Q: What is the target, and where does the binder sit?

A: It is the Nudix hydrolase domain of adenine DNA glycosylase from Schizosaccharomyces pombe. The site spans strands, neighbouring loops and a stretch of helix. All structures and outcomes here are computed predictions, not measurements.

Q: The target sequence is: QREERALVVIFQKTDPSTKEKFFLIRKRPSAGLLAGLWDFPTIEFGQESWPKDMDAEFQKSIAQWISNDSRSLIKKYQSRGRYLHIFSHIRKTSHVFYAIASPDIVTNEDFFWISQSDLEHVGMCELGLKNYRAALEIKKRK

The starting 63-residue minibinder is: MERKRVEVEAEGIRYEAEVSSDVVEVLQARAYPSPAGYALLILKVRTRDGKRVAISKLVRKPQ

Predicted starting complex, target first:
């Protein structure tokens, strides 16, 4: 089994009038692991070592998802730690960030805000759902 | 908040979606297939205050 590493960001914004929460998603590339499924903004490191400064890596990565003019509308962010998800041939570790954005934030093309209610039914990959729960500190009860 | 239904067309398919009554115009619509007979609509809309916003809605695909 090979080990793979990624940085993942759960961006949340809230509609100020309805208080409805929205999360930023994108469709995974058409080839590779979980191809074509919905997931959250991600930087893939593959089999490379973790960057030494993950906060710096997060800051460097923002331009891939958020328009440069909207960077200041990311109100706060926090590392939520690292989470392992095992596929049959890959041990994948995600370093998860949780970020709060102003409702006026502008994203790059192919990144879309989905309501919390639609998120679990849109066809998110299971890796994405696990990272989402980690970011929000949701415990799954079974 | 009040809601209304709109019909939009994406790639030749007519969809129905529920949106805020503040939406006065649908400027663009895109659709992505989703499981279980759903599609994710991405709508660029104009609201009553003149703002352009993008919204997404999970809707049933028409037959």
């Amino acid at each position: 089994q090979r080990e793979e590493r990624a940085l993942v960001v759960i961006f949340q914004k809230t509609d100020p009038s309805t208080k409805e929460k929205f999360f930023l998603i994108r469709k995974r590339p058409s080839a590779g692991l979980l191809a074509g499924l919905w997931d959250f903004p991600t930087i893939e490191f593959g089999q490379e070592s973790w960057p030494k400064d993950m906060d710096a890596e997060f800051q460097k990565s923002i331009a891939q998802w958020i328009s440069n003019d909207s960077r200041s509308l990311i109100k706060k962010y926090q590392s939520r730690g690292r989470y392992l998800h095992i596929f049959s041939h890959i041990r994948k570790t995600s370093h998860v960030f949780y970020a709060i954005a102003s409702p006026d934030i502008v994203t790059n093309e192919d990144f879309f805000w989905i309501s919390q209610s639609d998120l679990e039914h849109v066809g998110m990959c299971e890796l994405g759902l696990k990272n989402y729960r980690a970011a929000l500190e949701i415990k799954k009860r079974k | 908040m009040e809601r209304k239904r709109v019909e939009v067309e994406a790639e030749g398919i007519r969809y129905e979606a529920e949106v805020s009554s503040d939406v006065v115009e649908v400027l663009q619509a895109r659709a992505y297939p989703s499981p279980a007979g759903y599609a994710l609509l991405i709508l660029k809309v104009r609201t009553r205050d003149g703002k352009r916003v993008a919204i997404s809605k999970l809707v049933r695909k028409p037959q």

Binder Ala54, on strand 5, has no steady target contact. Is the swap A54N positive, negative or null for affinity?

A: Positive, the prediction says. Asn54 rests against target Phe112, probably reaching a surface that alanine is too short to touch. A54N is carried forward.

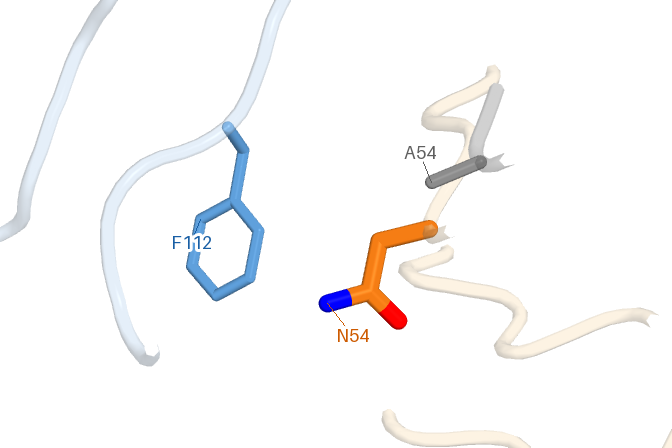
A54N beside target Phe112, with the old side chain gray, the new one orange and target residues blue. These views use one predicted model apiece and draw its polar contacts as dashes; a bond that most other predictions lack is treated as absent in the text.

Q: Binder Ile42, on strand 4, also lies against Phe112. What happens to binding with I42F?

A: Predicted binding gets far weaker, and the swap is dropped. No reliable bound arrangement emerges; perhaps the ring lacks room in this version of the interface.

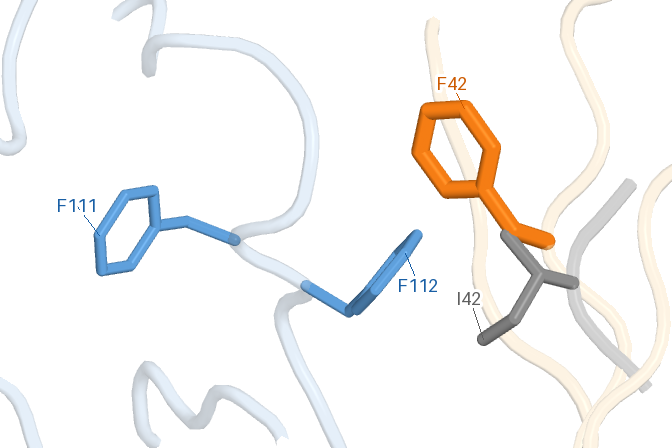
I42F near target Phe111 and Phe112.

Q: Binder Leu58, on strand 5, nestles against the target helix at Asp118, His121 and Val122, its backbone hydrogen-bonding to Asp118. Say we make L58Y: gain, loss or no real change?

A: A large predicted loss, so leucine stays. The binder's placement becomes uncertain. Tyrosine's length and hydroxyl may suit this patch poorly.

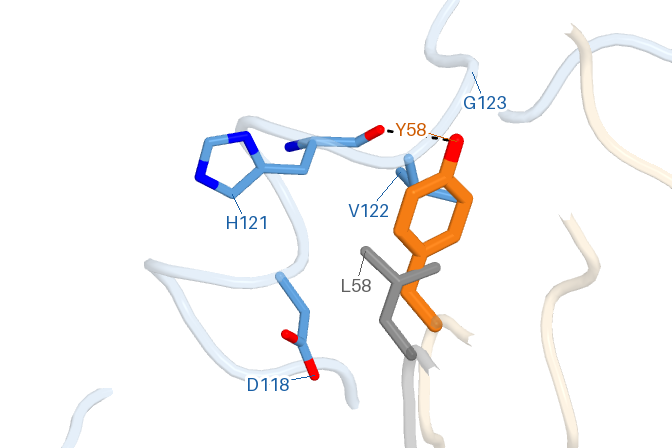
L58Y with target Asp118, His121, Val122 and Gly123.

Q: Binder Ser56, on strand 5, hydrogen-bonds to the backbone of target Trp113. What is the impact of S56H?

A: Computed binding strength falls sharply, and serine stays. No convincing complex forms, possibly because a ring cannot fit so near the target backbone.

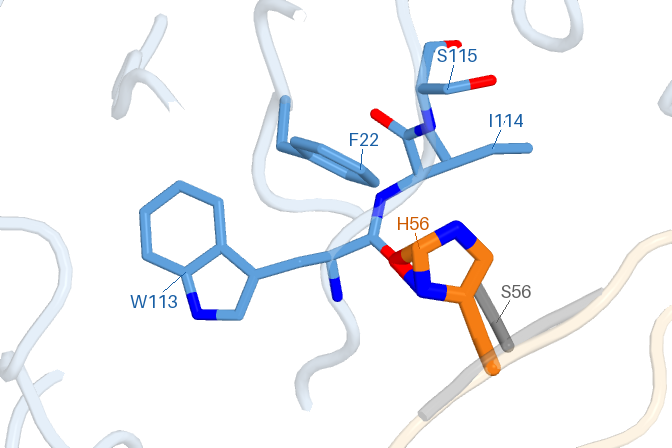
S56H with target Phe22, Trp113, Ile114 and Ser115.

Q: Back at binder Leu58, against the helix, does L58S hold the target more firmly than the best design so far?

A: No, far less firmly in the prediction, so it is discarded. The binder finds no dependable position. Serine probably offers too little nonpolar surface to cover the helix.

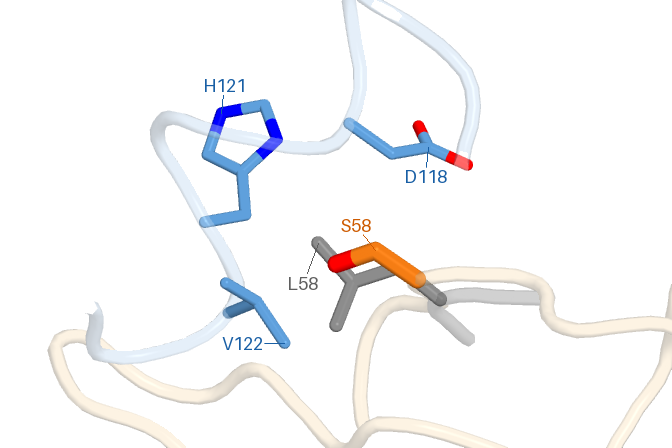
L58S with target Asp118, His121 and Val122.

Q: Binder Arg30, on strand 3, forms a salt bridge with target Asp110 and touches Phe112. What does R30F do to the complex?

A: It is predicted to weaken it greatly, so arginine stays. Phe30 makes no lasting contact, suggesting that a polar interaction is lost with nothing in return.

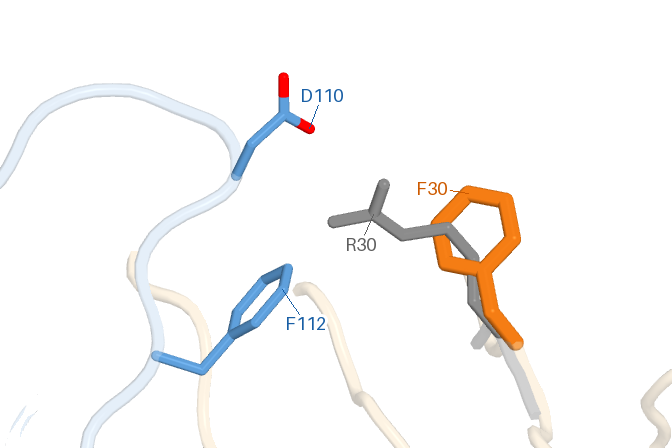
R30F near target Asp110 and Phe112.

Q: Binder Tyr32, on strand 3, leans on target Lys27 and Trp38. How would you rate Y32A for affinity?

A: Strongly negative, by prediction, and it is not kept. The binding arrangement becomes unclear, plausibly because a methyl group cannot replace the ring's broad contact.

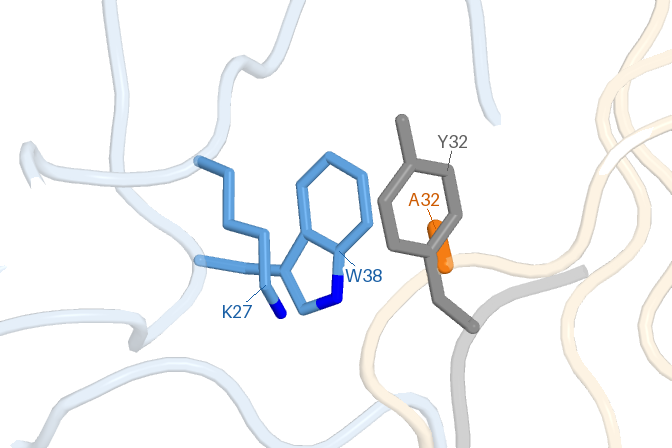
Y32A laid onto the earlier design's pose, with target Lys27 and Trp38.

Q: Binder Ser34, on strand 3, and Ser56 hydrogen-bond to the target backbone at Val122 and Trp113 respectively, while Ile42 touches Phe112. What happens with S34M, I42F and S56A together?

A: Predicted binding improves, and all three are carried forward. The binder shifts: Met34 meets target Val122, Phe42 meets Lys27 and Phe112, and Ala56 touches Ile114 while making a backbone-to-backbone hydrogen bond with Trp113.

Elsewhere, binder Lys44 reaches target Phe112, Lys51 forms a salt bridge with Asp104, and Asn54 bonds to the Glu109 backbone, while Pro35 leaves Gly123. The shift may accommodate the phenylalanine that fares badly alone, but no single swap can take the credit.

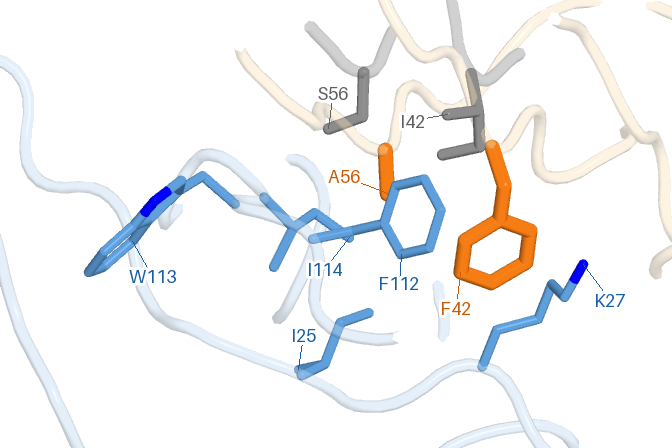
S56A and I42F with target Ile25, Lys27, Phe112, Trp113 and Ile114.

Q: Binder Pro33 has no steady contact, Ile55 grazes target Phe112 and Trp113, and Ala56 sits against Trp113 and Ile114. With P33V, I55A and A56M, is there gain, loss or no change?

A: A large predicted loss, and none is kept. The complex is too uncertain to read. Methionine may crowd the paired backbones, though this step does not isolate it.

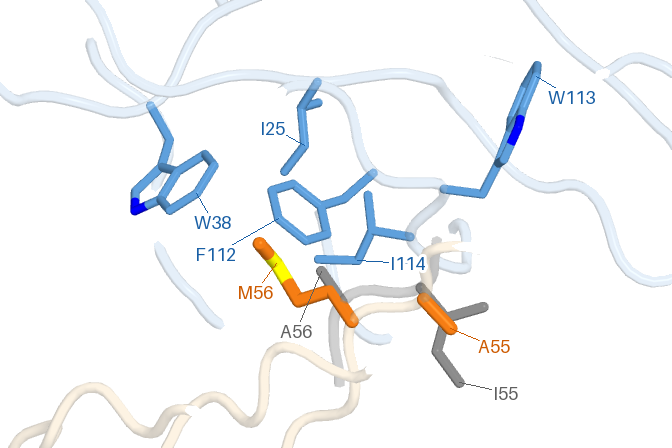
A56M and I55A with target Ile25, Trp38, Phe112, Trp113 and Ile114.

Q: Binder Arg30 now lies near target Lys27, another positive charge. How does R30Q affect binding strength?

A: Computed strength increases, and R30Q joins the best design so far. Gln30 hydrogen-bonds to Lys27, likely replacing repulsion with a favorable polar contact.

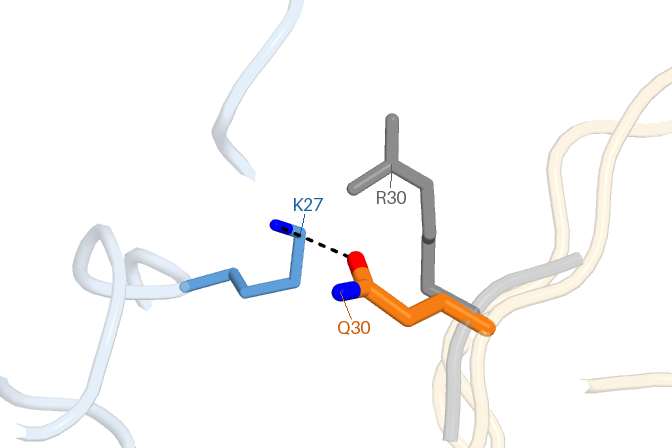
R30Q beside target Lys27.

Q: Binder Met1, in a loop, brushes target Ser17 and Thr18; Arg3, on strand 1, forms a salt bridge with Glu20; and Leu58 covers the helix. Do M1T, R3K and L58K give a firmer hold?

A: No, the predicted hold is far weaker, and all are dropped. Thr1 has no steady contact, Lys3 keeps the bridge, and Lys58 retains Asp118 and Val122 but trades packing against His121 for a bond to its backbone. Binder Gln30 and Phe42 lose their contacts with target Lys27, while Tyr32 gains Trp38. Charge on the helix patch may be the problem, but the swaps are not separated.

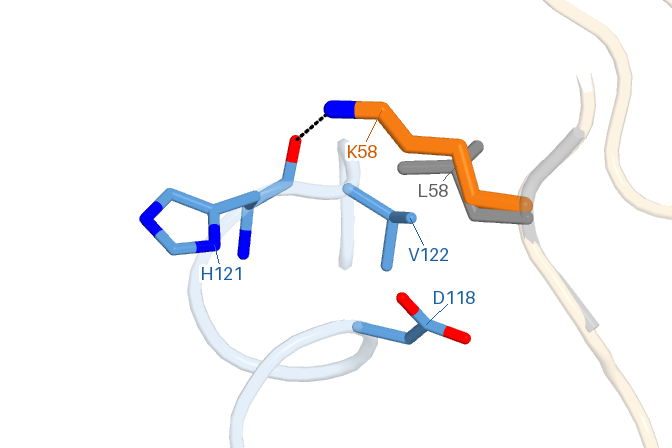
L58K with target Asp118, His121 and Val122.

Q: Binder Tyr32 now touches target Lys27 and Leu37, Arg52 has no steady partner, and Leu58 meets the helix. What do Y32F, R52E and L58F do to the complex's strength?

A: Nothing notable is predicted, so they are not adopted. Phe58 preserves the helix contacts, Phe32 keeps only Leu37, and Glu52 stays unengaged. Binder Lys44 slips off target Phe112. A wholly nonpolar ring seems tolerable at 58, at least in this combination.

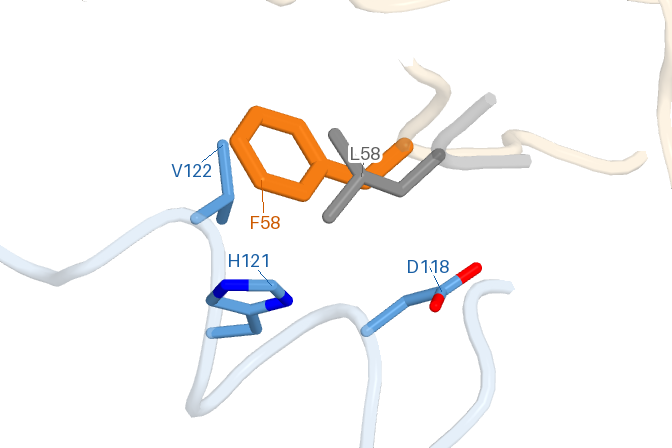
L58F with target Asp118, His121 and Val122.

Q: Binder Glu2 and Val53 lack steady contacts, while Arg3 pairs with target Glu20. Are E2K, R3T and V53D together positive, negative or null?

A: Null for predicted affinity, and the best design so far stands. Lys2 and Thr3 have no steady partners, while Asp53, on strand 5, forms a salt bridge with target Lys13. The new bridge may offset the lost one.

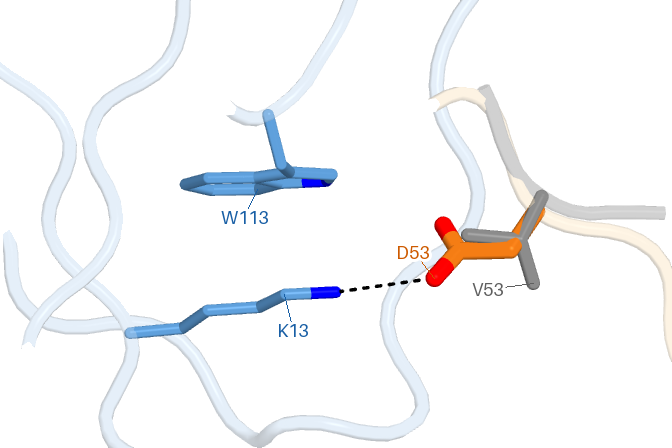
V53D near target Lys13 and Trp113.

Q: Binder Arg3 pairs with target Glu20; Leu40, on strand 4, skims Trp38, Ile114 and Val122; and Ile55 grazes Phe112 and Trp113. What happens with R3K, L40D and I55R?

A: Modelled binding gets much weaker, and none is retained. No trustworthy arrangement remains to explain it. Placing charges beside nonpolar residues, particularly at 40, may carry a high cost in shedding water.

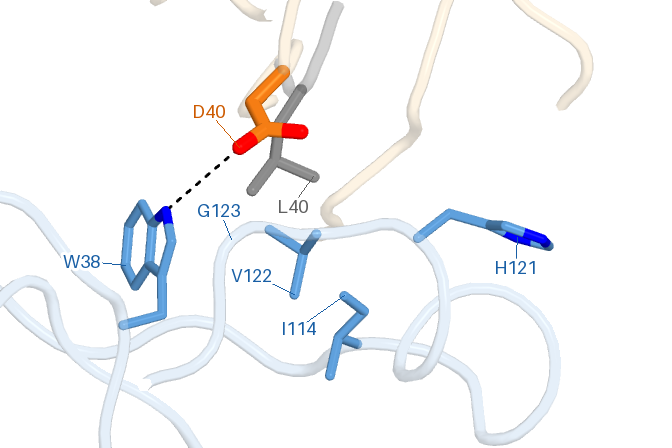
L40D with target Trp38, Ile114, His121, Val122 and Gly123.

Q: Binder Tyr32 contacts target Lys27 and Leu37, Met34 now only brushes Leu37 and Val122, and Leu58 covers the helix. Say we make Y32M, M34F and L58S: gain, loss or neither?

A: A large predicted loss, so they are set aside. The binder shifts, Phe34 takes over the helix packing, and Ser58 only hydrogen-bonds to target Asp118. Binder Met32 and Phe42 meet target Trp38, and Leu40 meets Ile114, but the Glu20 bridge and the Lys27 contacts disappear. The new packing apparently cannot make up for what is lost.

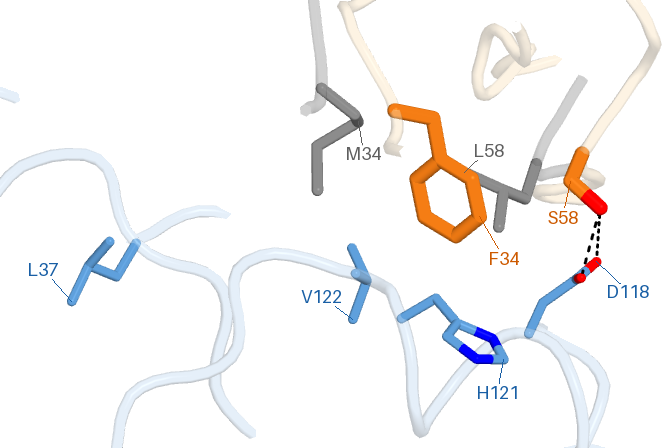
L58S and M34F with target Leu37, Asp118, His121 and Val122.

Q: Binder Arg3 pairs with target Glu20, Gln30 bonds to Lys27, and Lys44, on strand 4, pairs with Glu109 and touches Phe112. What is the impact of R3Y, Q30D and K44W?

A: Predicted binding strength is about the same, and they are not kept. Tyr3 hydrogen-bonds to Glu20, Asp30 forms a salt bridge with Lys27, and Trp44 lies against Lys27 and Phe112 while bonding to the Glu109 backbone. These contacts may roughly balance the lost bridges.

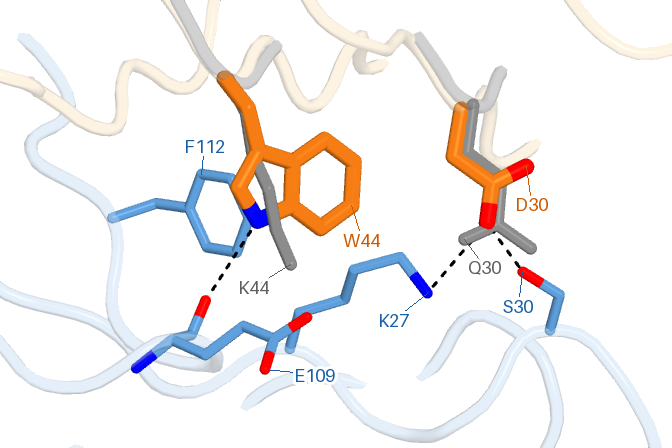
K44W and Q30D with target Lys27, Ser30, Glu109 and Phe112.

Q: Which design is best overall?

A: The one carrying R30Q, S34M, I42F, A54N and S56A, which has a confidently modelled interface and is predicted to bind far better than the start.

Its sequence is: MERKRVEVEAEGIRYEAEVSSDVVEVLQAQAYPMPAGYALLFLKVRTRDGKRVNIAKLVRKPQ

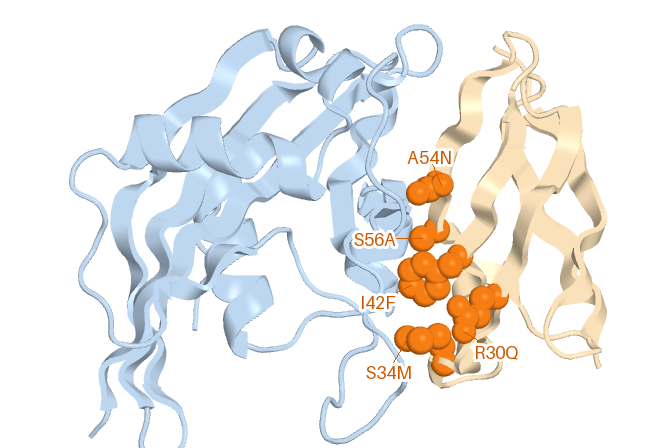
The final complex, with the target pale blue, the binder pale orange and side chains that differ from the start as orange spheres.

Q: What does this target want from a binder?

A: The predictions favor a strand lying close along target Trp113, with small alanine at binder position 56 and asparagine at 54, which touches target Phe112 and bonds to the backbones of Asn108, Glu109, Phe111 and Trp113. They favor nonpolar cover for the helix from position 58, leucine or possibly phenylalanine, and a ring at 32. Phenylalanine at 42 suits target Lys27 and Phe112 when accompanied by binder Met34 and Ala56.

Around that core, they favor a polar partner for target Lys27 at 30, such as glutamine. Binder Arg3, Lys44, Lys51 and Lys57 pair with target Glu20, Glu109, Asp104 and Asp118 respectively, though those at 3 and 44 appear replaceable alongside other swaps.

The predictions argue against bulk at 56, tyrosine or serine at 58, alanine at 32 and phenylalanine at 30. Charges at 40, 55 and 58 also look unfavorable, on the weaker evidence of combined swaps.